Designing a minibinder against a Bacteroidota acyltransferase

A histidine, followed directly by a pair of cysteines, marks this site on an acyltransferase from Bacteroidota. The starting minibinder, 93 residues long, pairs its first and fourth strands with the target's backbone. Every structure and outcome here is a computer prediction, not a measurement.

Target sequence: MIGKNATLEVGSGYINNNVEIHCCSSIKIGNKIAIAKRVTIRDSDTHVIDGDKERASLPIEIGNKVWIGTGAMVLKGVKIGDGAIIAAGAIVTKDVPAGCMAGGVPAKIIKRDVTWS

Starting binder: QEEERELRFYFNGLQPIPVGDRLVEFERIRITREGLEVFLVAAPEDADEVIEKASSNINLNNGDRRLTEPSKVEIKPISDDLVRIRLVYDLSQ

Substitutions are always in the binder, and target residues are labelled as such. Each variant is built on, and compared with, the current lead.

1. E2Y+F11L alters a residue that grazes target I2 and a phenylalanine resting against target I15 and I21. The variant ranks lower and is dropped. It cannot be placed reliably; the smaller leucine may underfill that hydrophobic patch, though E2Y could contribute.

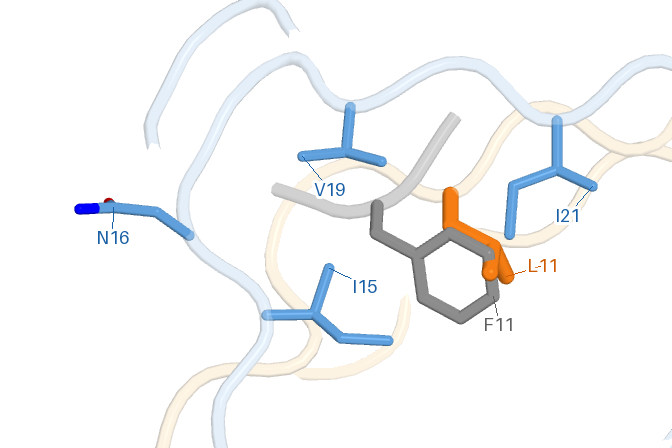
F11L near target I15, V19 and I21, with the old side chain gray, the new one orange and target residues blue. Only one of the repeated predictions is pictured each time, with dashes for its possible hydrogen bonds; the discussion ignores those that don't recur across predictions.

2. E3N replaces a glutamate that only brushes target G3 and N5. The ranking holds about level, and the lead stays. The asparagine finds no lasting partner, suggesting a peripheral position.

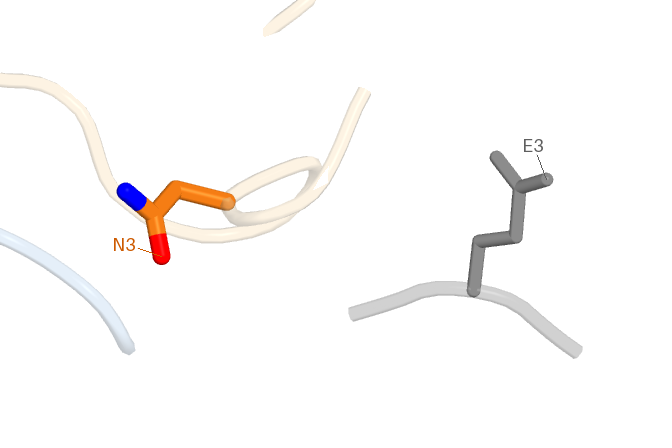
E3N, with the old binder overlaid on the new pose and no target residue close enough to draw.

3. F26Y+R30I changes a ring lying against target V10, G13, Y14 and I15, and an arginine alongside target E9. The predicted effect is positive, making this the current lead. Y26 makes only glancing contact, I30 keeps touching target E9, and binder R28 now forms a salt bridge with that glutamate. Isoleucine suits strands and may steady this one, but neither substitution is tested alone.

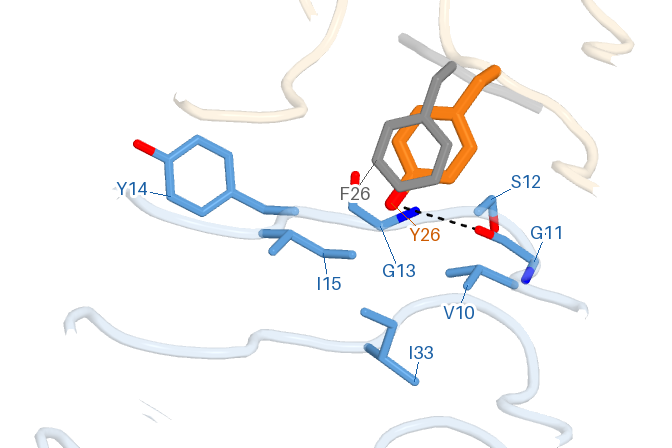
F26Y beside target V10 through I15.

4. R5G removes a loop side chain with no persistent target contact. The predicted effect is neutral, so it is not kept. Glycine makes no lasting contact either, and the arginine seems dispensable.

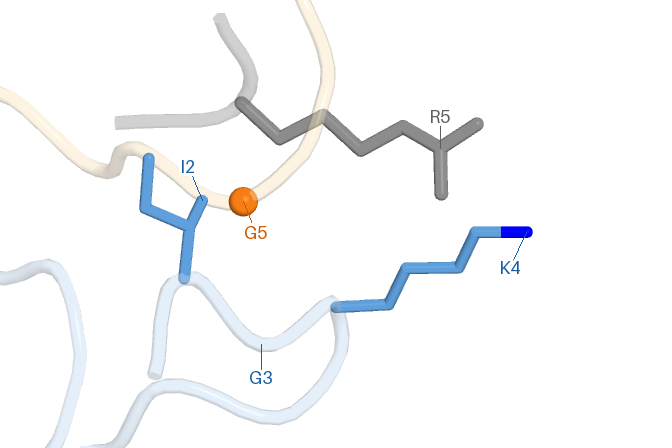
R5G near target I2, G3 and K4.

5. In E2Q+F9L+R28A, E2 starts out free of the target, F9 sits against target L8 and I21, and R28 bridges to target E9. The variant ranks far lower and is discarded. No dependable binding mode emerges. Losing the salt bridge is a plausible cause, though not an isolated one.

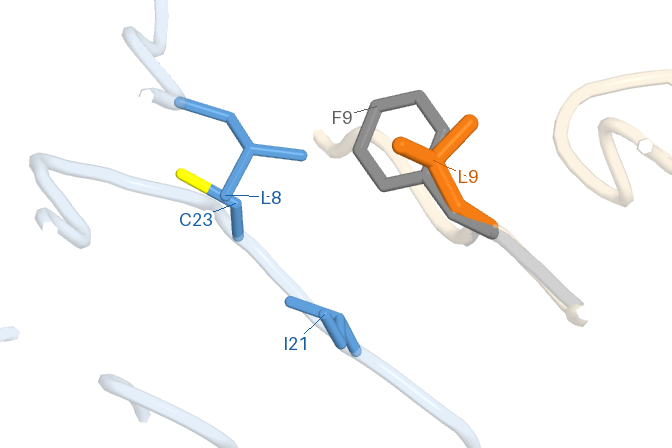
F9L beside target L8, I21 and C23.

6. Y10K swaps out a first-strand tyrosine that leans on target E20. The modelled interaction gets stronger, and the variant takes the lead. Lysine reaches both target N18 and E20, so a flexible, positive side chain probably suits this polar, acidic spot better than a ring.

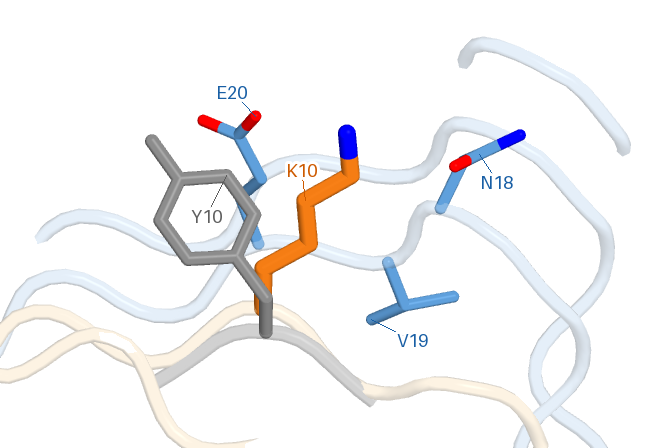
Y10K beside target N18, V19 and E20.

7. R33P replaces an arginine just past the fourth strand that skims target K4, N5 and A6. It ranks lower and is set aside. Proline merely grazes target A6, and binder T32 loses contact with target T7. In this setting, the rigid ring may shift the strand's end without gaining a foothold.

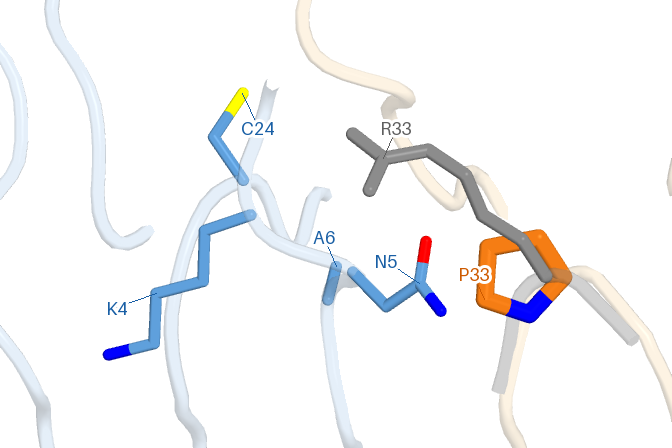
R33P near target K4, N5, A6 and C24.

8. L7R+F11Q+Y26F+R28N changes the leucine against target A6 and C23, the ring against target I15 and I21, a tyrosine grazing target S12, and the partner of target E9. The predicted effect is strongly negative, and the lead stands. The complex has no trustworthy arrangement, plausibly because polar groups replace hydrophobic ones while the salt bridge also disappears.

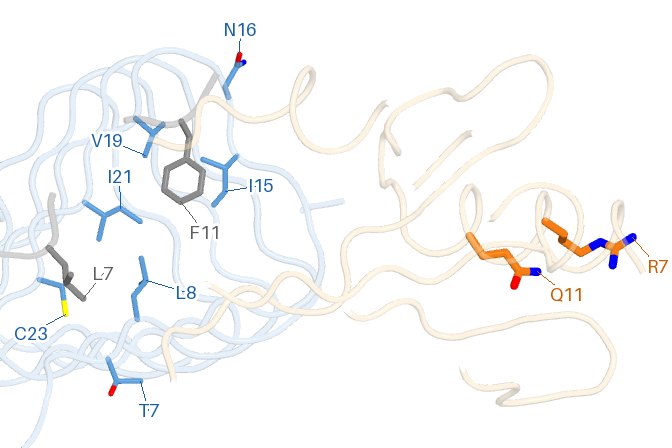
F11Q and L7R, overlaid on the earlier pose, near target L8, I15, I21 and C23.

9. L7K+R28E+I29V revisits that leucine and arginine, along with I29, whose backbone pairs with target V10. This combination is predicted to destabilize the complex greatly and is dropped. Its placement is uncertain. Repulsion from target E9, a charge on a hydrophobic patch and the shorter valine are all suspects.

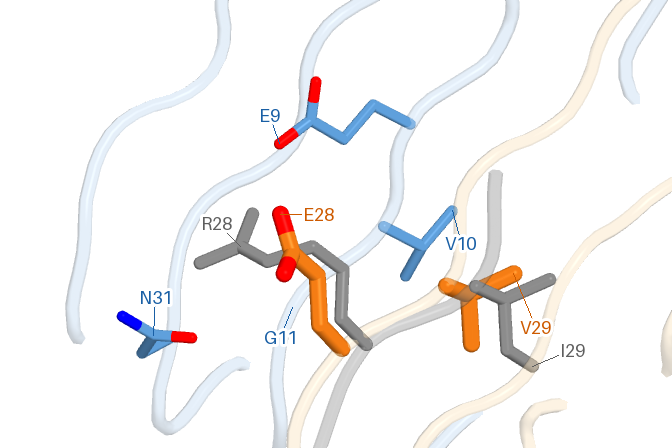
R28E and I29V, overlaid on the earlier pose, near target E9, V10 and N31.

10. E4L+I29Y changes a loop residue with no regular partner and, again, the isoleucine paired with target V10. The variant falls far below the lead, which stays. No reliable docking results; tyrosine may be too bulky for the seam between the strands, though E4L is not ruled out.

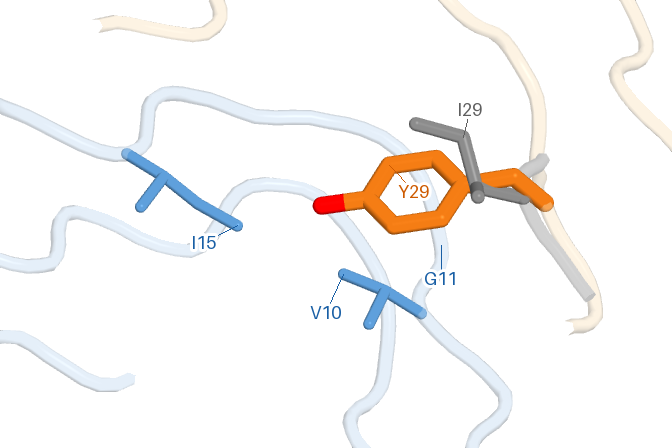
I29Y near target V10, G11 and I15.

11. E6R+F9L+I29L+I31V alters a glutamate that hydrogen-bonds to target H22, touches target C24 and bridges to target R42. It also alters F9 and I31, both against target L8, and I29 opposite target V10. The variant ranks higher and becomes the lead. R6 retains only the contact with target C24, backbone pairing survives, and L29 now nestles against target V10. Better hydrophobic fit may outweigh the lost polar bonds. F9L is evidently tolerable here, which casts more suspicion on R28A in variant 5.

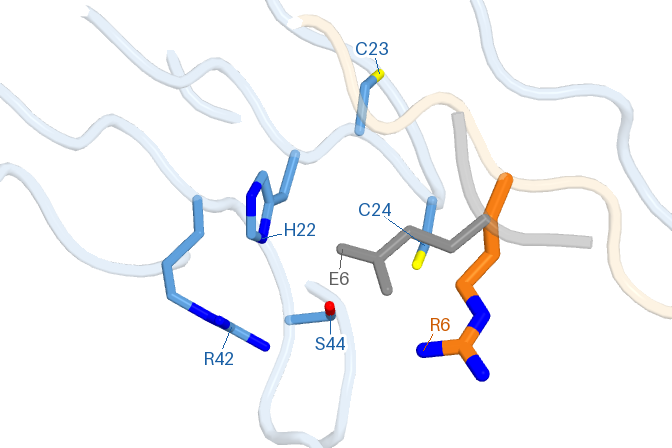
E6R near target H22, C24 and R42.

12. R8F+N61E+S71E replaces an arginine that brushes target I21 and H22, plus two residues without steady target contacts. The set is predicted to stabilize the complex and is carried forward. F8 lies against target H22, and binder K10 gains a hydrogen bond to target N18 while leaving target E20. Neither glutamate engages the target, so ring-to-ring contact is the likeliest explanation, though unproven.

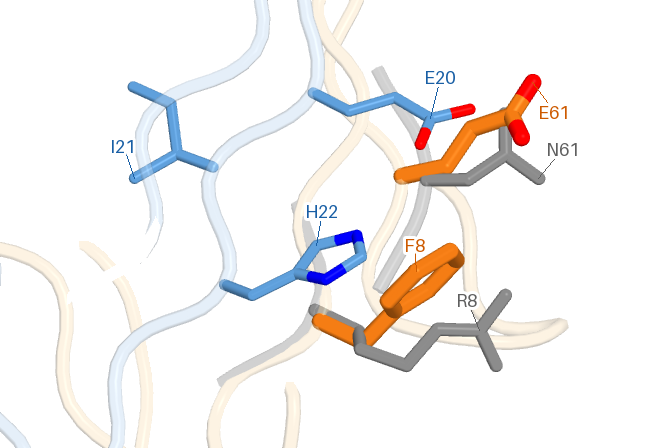
R8F and N61E, with target E20, I21 and H22.

13. R33P returns, with the arginine now only grazing target A6. This time the modelled interaction gets stronger, giving a new lead. Proline settles against target N5, and binder L9 gains contact with target I21. The intervening substitutions may have positioned the strand's end to suit a rigid residue.

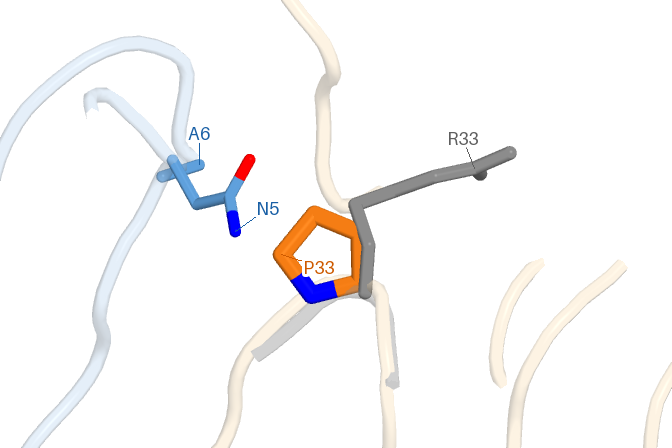
R33P beside target N5 and A6.

14. R5G+V50A+L67V trims an arginine skimming target N5, A6 and C24, and two residues with no lasting target contact. The ranking is essentially unchanged, and so is the lead. G5 forms a backbone hydrogen bond with target A6 while binder R28 loses its salt bridge, changes that may offset each other.

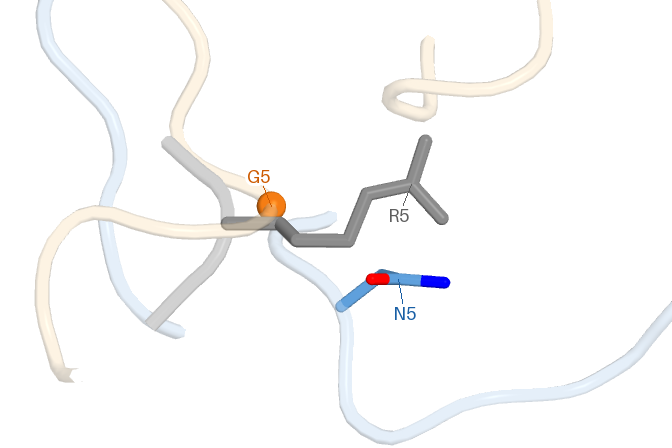
R5G near target N5.

15. L9V+N12Y+R28N changes the leucine against target L8 and I21, an asparagine hydrogen-bonded to target N18's backbone, and the arginine bridging to target E9. The predicted effect is negative, so none is kept. Valine no longer reaches target I21, tyrosine loses the hydrogen bond, and N28 offers target E9 only an uncharged partner. Any of these could matter.

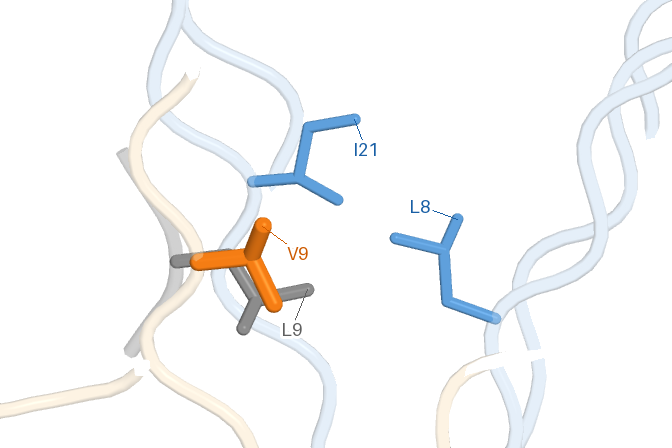
L9V beside target L8 and I21.

16. E4P+E27N+L29V replaces a free loop residue, a glutamate at the fringe of target V10 to S12, and the leucine paired with target V10. The variant ranks far lower and is abandoned. P4 touches target K4 and V29 keeps the backbone pairing, but binder L9 and N12 lose side-chain contacts. The local changes do not readily explain so large a drop.

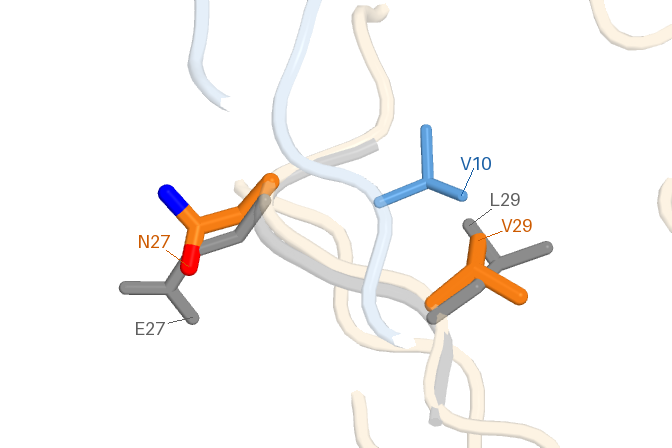
E27N and L29V near target V10.

17. R6Y+L9R+Y26L+T32L alters residues touching target C24 (R6) and target L8 and I21 (L9), plus two with only slight contacts. The modelled interaction gets much weaker, and the lead is retained. Y6 holds its contact and L32 meets target T7, but R9 keeps only its backbone pairing and binder P33 leaves target N5. A charge at the hydrophobic patch is the probable culprit.

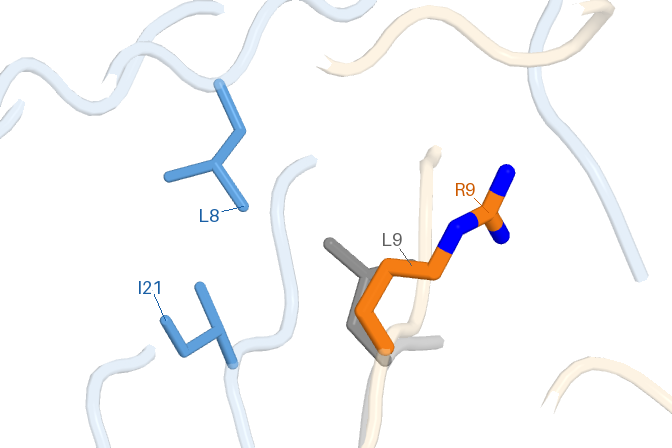
L9R beside target L8 and I21.

18. R6K+L7Y+K10Y+G13D changes the residues against target C24 (R6), target A6 and C23 (L7) and target N18 (K10), plus a glycine skirting target I15 to N17. The predicted effect is strongly negative, so the lead stands. Y10 still hydrogen-bonds to target N18 and D13 gains a backbone bond to target N17. However, Y7 loses side-chain contact with target C23, and binder L9, F11 and N12 all shed contacts, suggesting a poorer fit along the first strand.

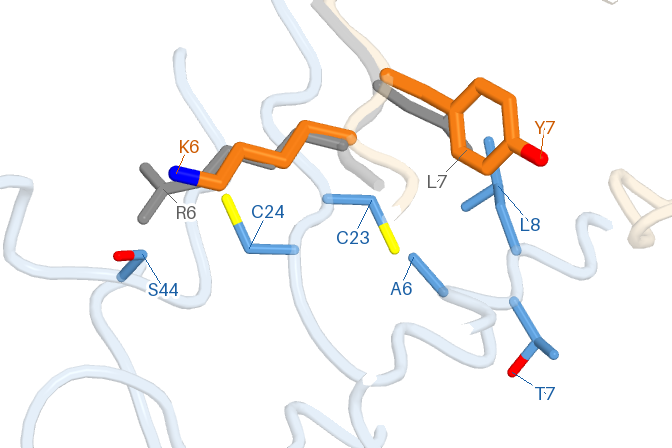
L7Y and R6K near target A6, L8, C23 and C24.

The best design is variant 13, which accumulates the substitutions from variants 3, 6, 11, 12 and 13. It ranks far above the start, with a confidently predicted interface.

Final binder: QEEERRLFLKFNGLQPIPVGDRLVEYERLIVTPEGLEVFLVAAPEDADEVIEKASSNINLENGDRRLTEPEKVEIKPISDDLVRIRLVYDLSQ

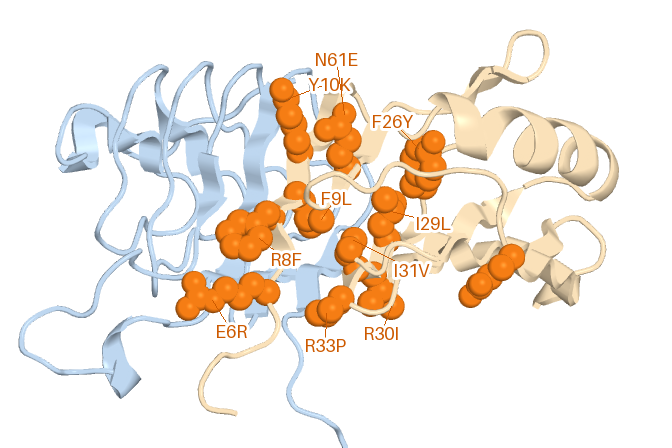
The final complex, with the target pale blue, the binder pale orange and substituted side chains as orange spheres.

The predictions favor a binder that pairs backbones along two edges: binder 7, 9, 11 and 14 with target C23, I21, V19, N18 and I15, and binder 29 and 31 with target V10 and L8. Hydrophobic side chains line these edges, with leucine at 7, 9, 14 and 29, phenylalanine at 11 and valine at 31.

Around that core, they favor an aromatic ring at binder 8 for target H22, lysine at 10 and asparagine at 12 for target N18, and arginine at 28 with isoleucine at 30 for target E9. Proline at 33 helps only in the later design, where it meets target N5.

Variants fare worse with charge at binder 7 or 9, a smaller or polar residue at 11, tyrosine at 7 or 29, valine at 9 or 29, or any tested replacement of R28. Those substitutions all come in combinations, so each warning is an inference.